# Reshaping a minibinder for a MoaD/ThiS family protein

Target, a MoaD/ThiS family protein from Maribrevibacterium harenarium: MTCVKPLIRVSLSKKPACSPSKGVKVVIGVVPMKINVLFFASAKDVFRCAATDVVLEEACTVLALKQQLASQFDVPLAEVEKLRASIDQDFARDEDLVDPQQHREVALFPPVTGG

Starting binder, 64 residues: PSHLGFAITLRRVSRATRRRIRRFFRESGILSVSLREELIRYMLERNGEKNASFSVNAFYVPPQ

Modelled complex:
């Protein structure tokens, strides 16, 4: 199954025009603020992929990220809201903030349904 | 069942990564051996633990 994830946009292929010089060389001007989202176990089946990049213009809660993923992948929100999350390998709750300026990666994995 | 315990053995893993892995699973409450294995593999890779090995074993804790 192929995941319908955005191709790495041309923003990464926009070659740095500048070779080395002192000072700021922000030739790619707009670097998308993105978070790599990884899916483990049955979450891979829900999203039909193991990973996707999500563009965030500002920090959002884990819950808001889940809502965006559900909409973007056309997956029932209830299925996504059940998933547990980690932010940069630290266990996270729905109210925790994902900040693309500070964090790189969110992992989503199924709940332990012991009760 | 709530009587399932897990043992995670880590070899050639730095102390910092070992603590991170153990804290993660203590907080997450994951009961699946296969999910634990998948996540450990991920965490070892992200922390640069190239020569590491691990095992996960589930065991039943009798209630007495």
């Amino acid at each position: 199954m192929t995941c319908v994830k955005p191709l790495i946009r041309v923003s990464l292929s926009k070659k740095p025009a500048c070779s080395p010089s002192k000072g700021v060389k922000v030739v790619i001007g707009v670097v998308p603020m993105k978070i790599n989202v990884l899916f483990f176990a049955s979450a891979k089946d829900v999203f039909r992929c193991a990973a996707t990049d999500v563009v965030l213009e500002e920090a959002c809660t884990v819950l808001a990220l889940k809502q965006q993923l559900a909409s973007q992948f056309d997956v029932p929100l209830a299925e996504v809201e059940k998933l547990r999350a980690s932010i940069d390998q630290d266990f996270a709750r729905d109210e925790d903030l994902v900040d693309p300026q500070q964090h790189r990666e969110v992992a989503l994995f199924p709940p332990v349904t012991g009760g | 069942p709530s009587h399932l315990g897990f043992a995670i053995t880590l070899r050639r893993v730095s102390r910092a990564t070992r603590r991170r892995i153990r804290r993660f699973f203590r907080e997450s409450g994951i009961l699946s051996v296969s999910l634990r294995e998948e996540l450990i593999r991920y965490m070892l890779e992200r922390n640069g633990e190239k020569n590491a090995s691990f095992s996960v074993n589930a065991f039943y804790v009798p209630p007495q």

The target site combines strand residues, including Phe40, Ser86, Glu105 and Phe109, with helical Lys44 and loops carrying Gln89, Asp90, Phe91 and Val112. The binder meets it with two helices and the loop between them. All structures and binding outcomes here are computer predictions, not measurements.

Every replacement is in the binder, and each step is compared with the working design, the best so far.

## Step 1

Problem: What follows from combining p.Glu27Ile in helix 1, p.Ile30Trp in the loop and p.Tyr42Glu in helix 2?

Solution: The modelled interface deteriorates sharply, leaving no reliable pose. Glu27 originally rests on target Phe91, and Ile30 on Phe109 and Val112. Tyr42 covers target Leu38, Phe40 and Gln89 and hydrogen-bonds to Glu105. Glutamate there could repel Glu105, though any of the three replacements may contribute.

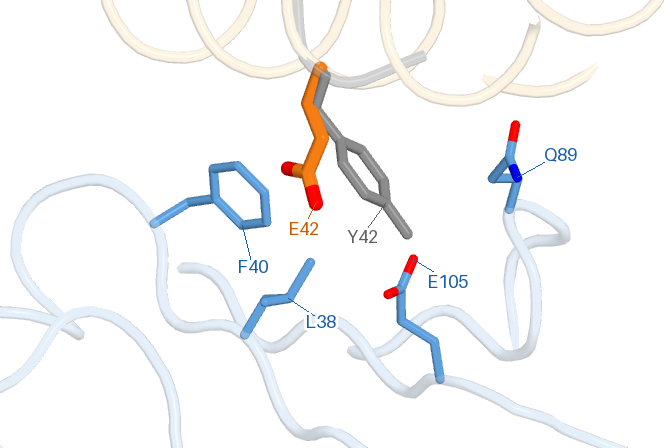
Binder p.Tyr42Glu is overlaid on the earlier pose near target Leu38, Phe40, Gln89 and Glu105, with the old side chain gray, the new orange and the target blue. Throughout, dashed lines are the polar contacts of just the one model drawn; only those that persist from model to model count as bonds in the text.

## Step 2

Problem: How does the loop respond to p.Leu31Phe?

Solution: The modelled interface holds about level, and leucine stays. Both side chains lie against target Val112, so the ring finds no additional partner.

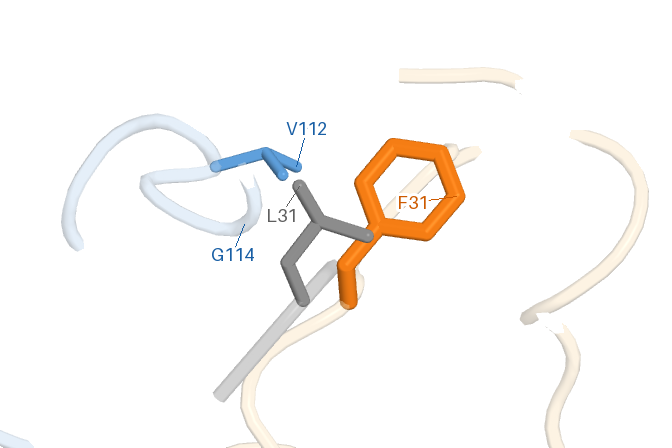
Binder p.Leu31Phe appears with target Val112 and Gly114.

## Step 3

Problem: What happens with p.Leu35Ile and p.Leu39Ile in helix 2?

Solution: The modelled interface deteriorates, so both leucines remain. Position 35 keeps target Pro110 but trades Phe109 for Ala41 and Val112, while position 39 keeps Phe109 and loses Phe40. Isoleucine branches closer to the backbone, which may fit these aromatic partners less well.

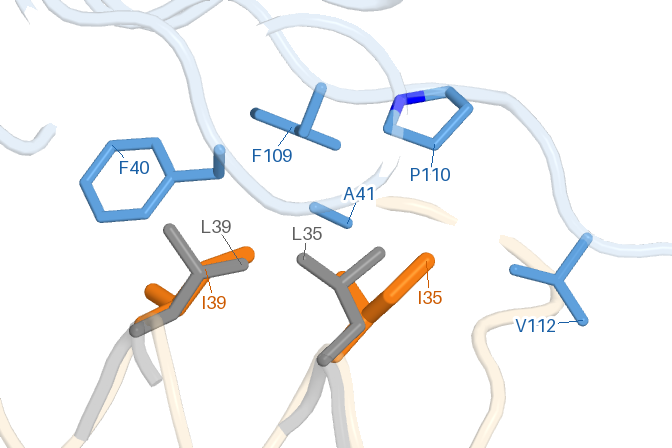
Binder p.Leu35Ile and p.Leu39Ile appear with target Phe40, Ala41, Phe109, Pro110 and Val112.

## Step 4

Problem: What comes of p.Leu31Pro in the loop with p.Glu38Lys in helix 2?

Solution: The modelled interface deteriorates severely, with no dependable placement. Glu38 normally lies on target Phe40, hydrogen-bonds to the Ala41 backbone and forms a salt bridge with Lys44. Lysine would bring like charges together, while proline could distort the loop beside target Val112.

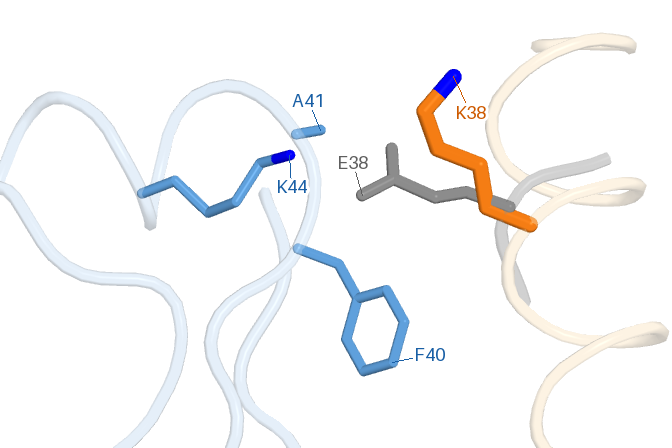
Binder p.Glu38Lys appears with target Phe40, Ala41 and Lys44.

## Step 5

Problem: How do p.Arg23Ala and p.Phe24Tyr in helix 1 fare alongside p.Glu38Ile?

Solution: Together they make the modelled interface deteriorate greatly, and the pose becomes uncertain. Alanine cannot keep Arg23's salt bridge to target Asp90, nor isoleucine Glu38's to Lys44. Tyrosine adds a hydroxyl where Phe24 nestles against target Ser86, Phe91 and Phe109. Their separate effects are unknown.

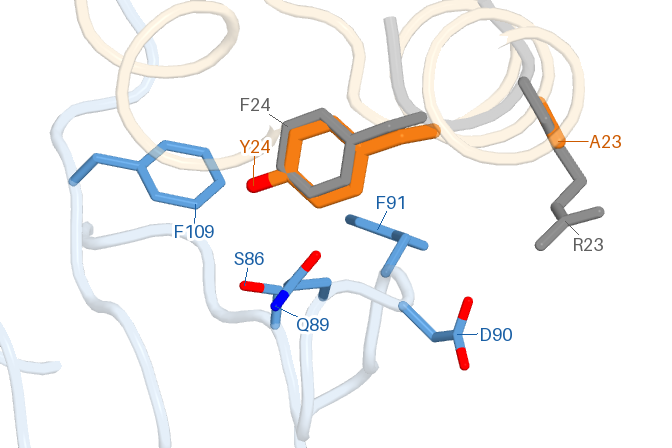
Binder p.Phe24Tyr and p.Arg23Ala appear with target Ser86, Gln89, Asp90, Phe91 and Phe109.

## Step 6

Problem: What does p.Leu39Phe do in helix 2?

Solution: The modelled interface improves, and Phe39 joins the working design. The ring keeps leucine's partners, target Phe40 and Phe109, and also reaches Ala107, probably filling the space more completely. Binder Arg20 takes over the Asp90 salt bridge from Arg23 and bonds to the target Asp88 backbone, while binder Asn47 loses its hydrogen bond to Gln89.

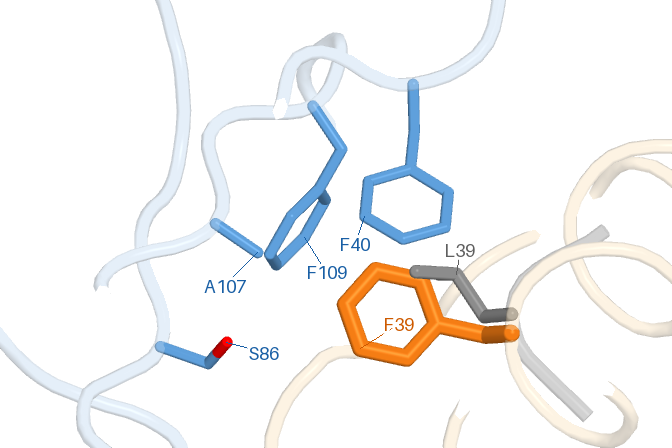
Binder p.Leu39Phe appears with target Phe40, Ser86, Ala107 and Phe109.

## Step 7

Problem: What does p.Leu35Phe do one helical turn away?

Solution: Here the modelled interface deteriorates, and Leu35 is retained. The ring keeps target Phe109 and gains Phe40 but gives up Pro110. Binder Phe39 also loses Phe109, suggesting that the two rings compete for space.

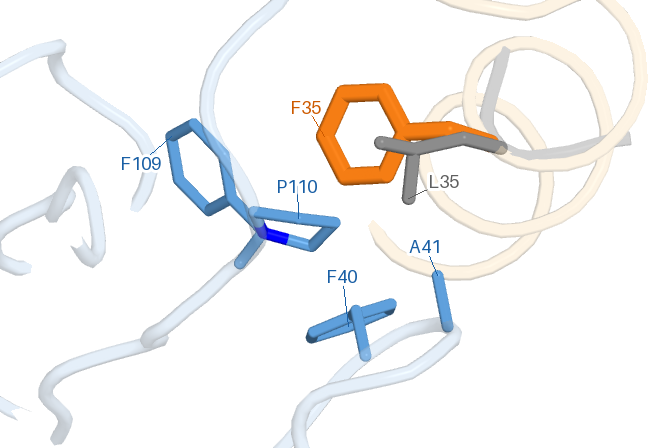
Binder p.Leu35Phe appears with target Phe40, Ala41, Phe109 and Pro110.

## Step 8

Problem: What results from pairing p.Leu31Trp with p.Glu38Ile?

Solution: A large deterioration of the modelled interface rules the pair out. Trp31 touches only target Val112, as leucine does. Ile38 still meets target Phe40 but forfeits the Ala41 hydrogen bond and Lys44 salt bridge, and binder Leu35 slips off Phe109. The lost polar bonds are a plausible cause, though tryptophan's bulk may contribute.

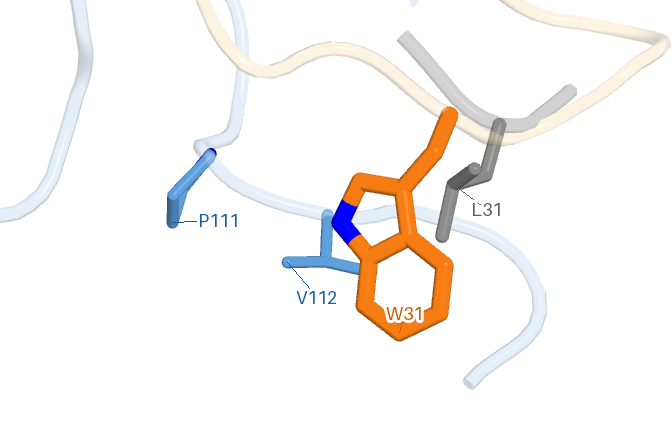
Binder p.Leu31Trp appears with target Pro111 and Val112.

## Step 9

Problem: How do p.Arg20Asn and p.Phe24His in helix 1 combine with p.Leu35Val?

Solution: The modelled interface deteriorates drastically, and no trustworthy pose emerges. Asparagine lacks the charge that pairs Arg20 with target Asp90. Histidine puts a more polar ring beside target Phe91 and Phe109, and valine shortens the reach toward Phe109 and Pro110. Any of these could matter.

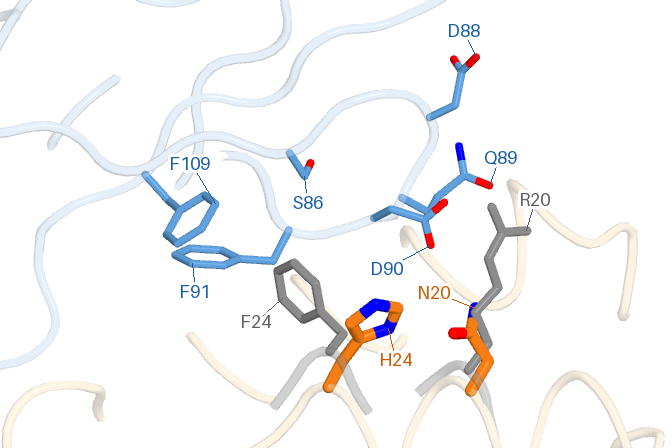
Binder p.Phe24His and p.Arg20Asn are overlaid on the earlier pose near target Ser86, Asp88, Gln89, Asp90, Phe91 and Phe109.

## Step 10

Problem: What effect do p.Ala7Arg and p.Asn57Glu have from the binder's two strands?

Solution: The modelled interface improves, and both are carried forward. Neither position steadily touches the target, before or after. Binder Asn47 regains its hydrogen bond to target Gln89, but direct contacts do not explain how the replacements help.

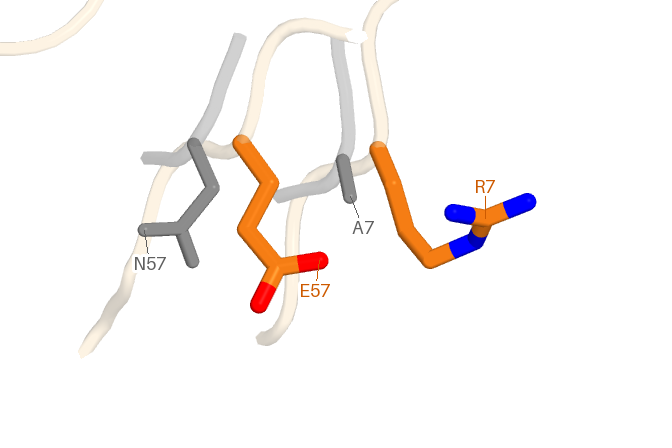
Binder p.Ala7Arg and p.Asn57Glu appear with no target residue near enough to draw.

## Step 11

Problem: What happens when helix 2 takes p.Phe39Tyr and p.Tyr42Trp?

Solution: The modelled interface deteriorates steeply, without a credible pose. Both replacements enlarge rings that share target Phe40, so crowding is possible. Tryptophan also lacks the hydroxyl with which Tyr42 can bond to target Glu105. This pair alone cannot separate the two effects.

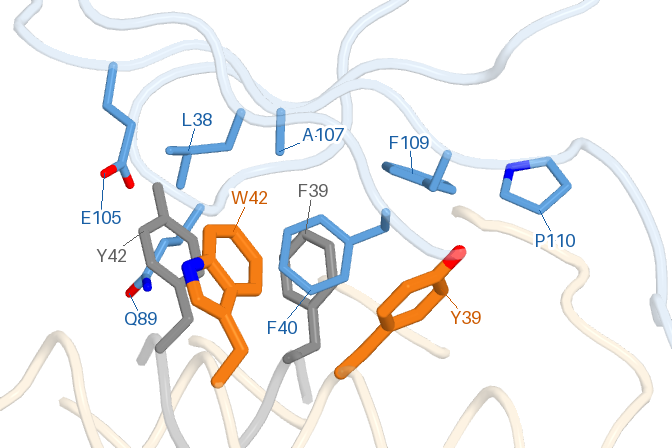
Binder p.Tyr42Trp and p.Phe39Tyr appear with target Leu38, Phe40, Gln89, Glu105, Ala107, Phe109 and Pro110.

## Step 12

Problem: How does p.Phe39Met compare?

Solution: With methionine the modelled interface deteriorates, so the ring stays. Met39 touches target Phe40 and Phe109 but misses Ala107, and binder Arg20 loses its bond to the Asp88 backbone. A flexible chain seems to fill this space less well than a ring.

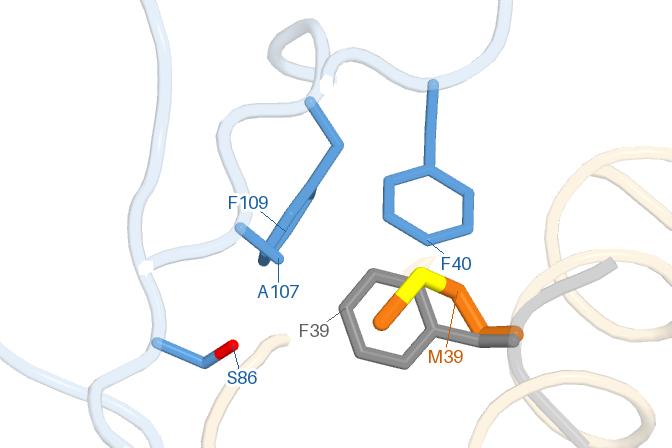
Binder p.Phe39Met appears with target Phe40, Ser86, Ala107 and Phe109.

## Step 13

Problem: What does p.Leu31Ala do together with p.Phe39Tyr?

Solution: The modelled interface is essentially unchanged, and neither is adopted. Ala31 only grazes target Val112. Tyr39 keeps target Phe40, exchanges Ala107 and Phe109 for Gln89, and hydrogen-bonds to Ser86 and the Gln89 backbone. New bonds may offset lost packing. Tyrosine evidently fits here, casting suspicion on Trp42 in step 11.

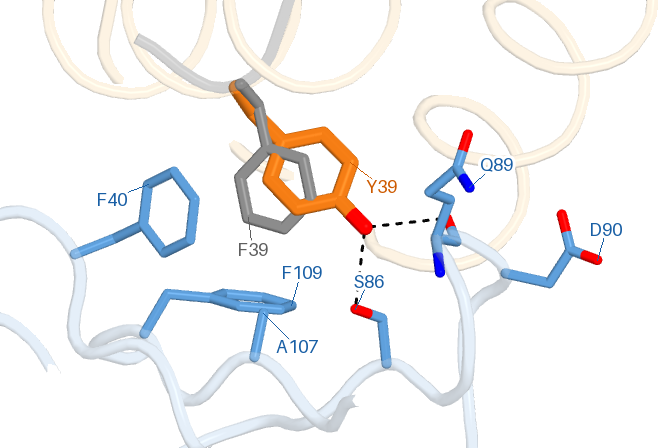
Binder p.Phe39Tyr appears with target Phe40, Ser86, Gln89, Asp90, Ala107 and Phe109.

## Step 14

Problem: What if p.Arg15Ala and p.Ser28Thr in helix 1 accompany p.Phe39Tyr?

Solution: The modelled interface improves, and all three enter the working design. Tyr39 again bonds to target Ser86 and Gln89, now with binder Leu31 intact. Thr28 preserves serine's backbone hydrogen bond with target Arg84 and its packing against Phe91 and Phe109. Position 15 has no lasting target contact either way, and binder Leu35 gains Ala41. No single replacement can claim the credit.

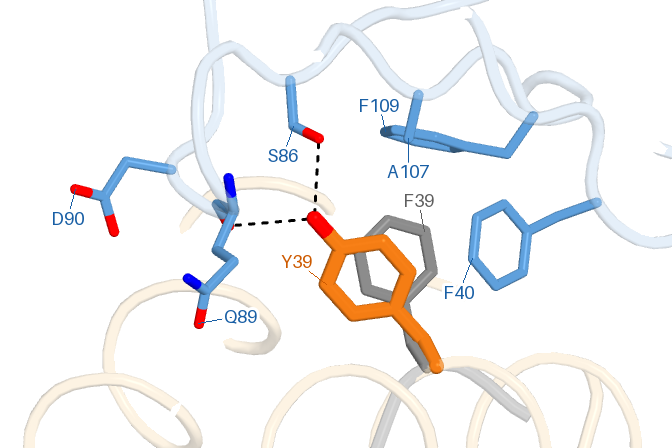
Binder p.Phe39Tyr appears with target Phe40, Ser86, Gln89, Asp90, Ala107 and Phe109.

## Step 15

Problem: What is the effect of p.Arg46Phe in helix 2?

Solution: This single replacement makes the modelled interface deteriorate sharply, leaving the binder's placement unresolved. Arg46 lies along target Gln89 and forms a salt bridge with Glu105. An uncharged ring cannot make that bridge and probably suits this polar patch poorly.

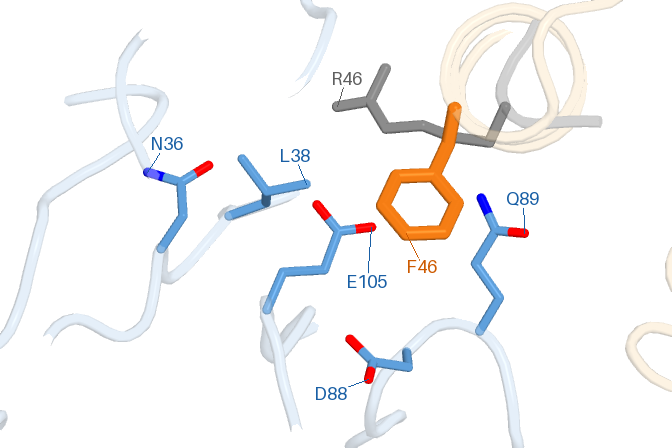
Binder p.Arg46Phe appears with target Asn36, Leu38, Asp88, Gln89 and Glu105.

## Step 16

Problem: How do p.Glu27Gly, p.Leu31Val and p.Glu38Lys fare together?

Solution: Severe deterioration of the modelled interface leaves no convincing pose. Glu27 only brushes target Arg84 and Phe91, but glycine could loosen helix 1. Valine shortens a side chain that now spans target Val112, Thr113 and Gly114. Lys38 could repel target Lys44, as in step 4, though again it is not tested alone.

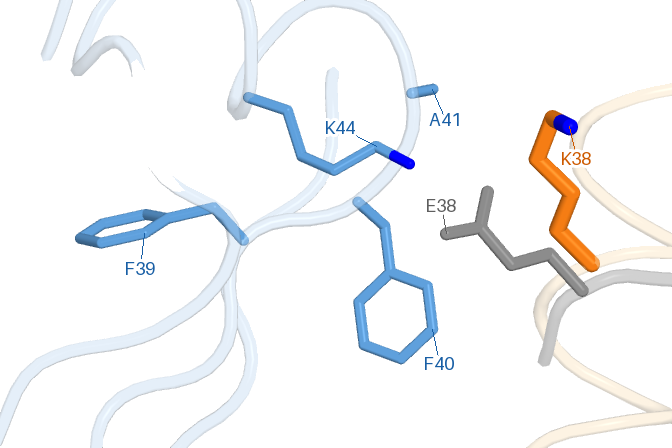
Binder p.Glu38Lys appears with target Phe39, Phe40, Ala41 and Lys44.

## Step 17

Problem: What follows from p.Thr28Ser with p.Phe59Tyr in strand 2?

Solution: The modelled interface deteriorates, and the working design stands. Ser28 keeps target Arg84 and Phe91 but loses Phe109, and binder Leu35 loses Ala41. Threonine's methyl group may steady this packing, although serine reaches Phe109 in an earlier design. Position 59 makes no stable target contact with either ring, but could act indirectly.

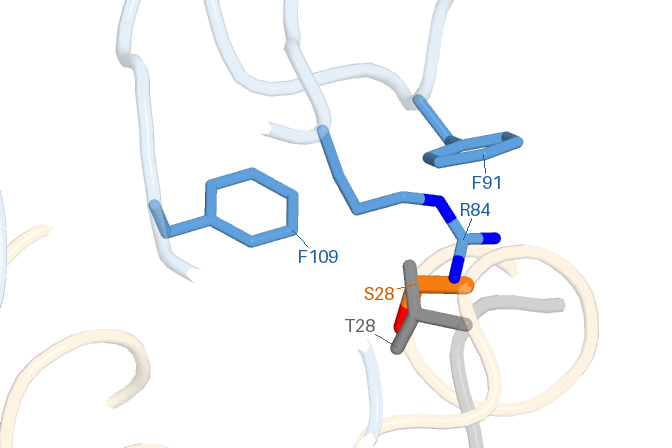
Binder p.Thr28Ser appears with target Arg84, Phe91 and Phe109.

## Step 18

Problem: What does p.Glu27Asp change in helix 1?

Solution: The modelled interface scarcely shifts, and Glu27 remains. Glutamate skims target Arg84 and Phe91, and aspartate only Phe91, so shortening this peripheral side chain appears to cost little.

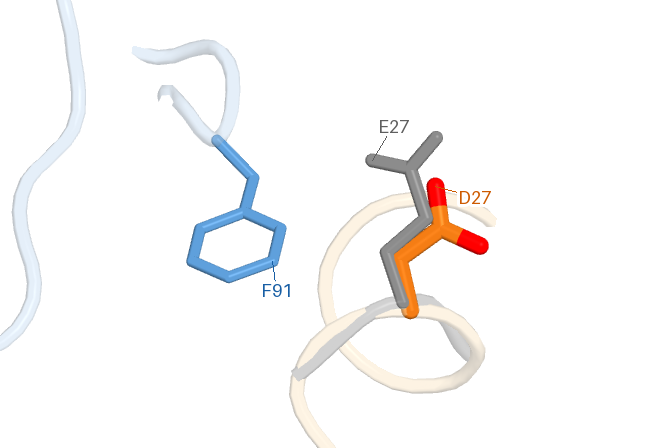
Binder p.Glu27Asp appears with target Phe91.

## The resulting design

The best design comes from step 14 and carries p.Ala7Arg, p.Arg15Ala, p.Ser28Thr, p.Leu39Tyr and p.Asn57Glu relative to the start. Its modelled interface is greatly improved and confidently predicted.

Final sequence: PSHLGFRITLRRVSAATRRRIRRFFRETGILSVSLREEYIRYMLERNGEKNASFSVEAFYVPPQ

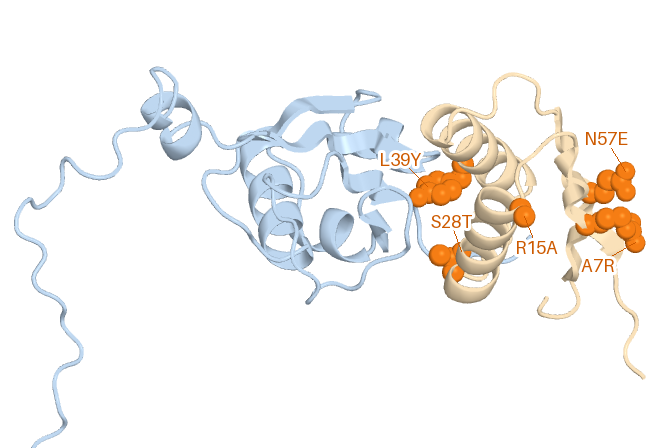
The final complex shows the target in pale blue, the binder in pale orange and side chains that differ from the start as orange spheres.

## What this target wants

The predictions favor a hydrophobic core on target Phe40, Phe91 and Phe109, supplied by binder Phe24, Ile30, Leu35 and an aromatic ring at 39. That ring can be phenylalanine, reaching target Ala107, or tyrosine, bonding to Ser86 and Gln89. Threonine at binder position 28 belongs to the best combination, while positions 27 and 31 tolerate modest changes.

Around the core, they favor complementary polar partners: binder Arg20 for target Asp90, Glu38 for Lys44, Tyr42 and Arg46 for Glu105, and Asn47 for Gln89.

The clearest replacements to avoid are phenylalanine at binder positions 35 or 46 and methionine at 39. The predictions also disfavor paired isoleucines at 35 and 39 and every variant that replaces Phe24, Glu38 or Tyr42, although those three are only ever changed alongside other residues.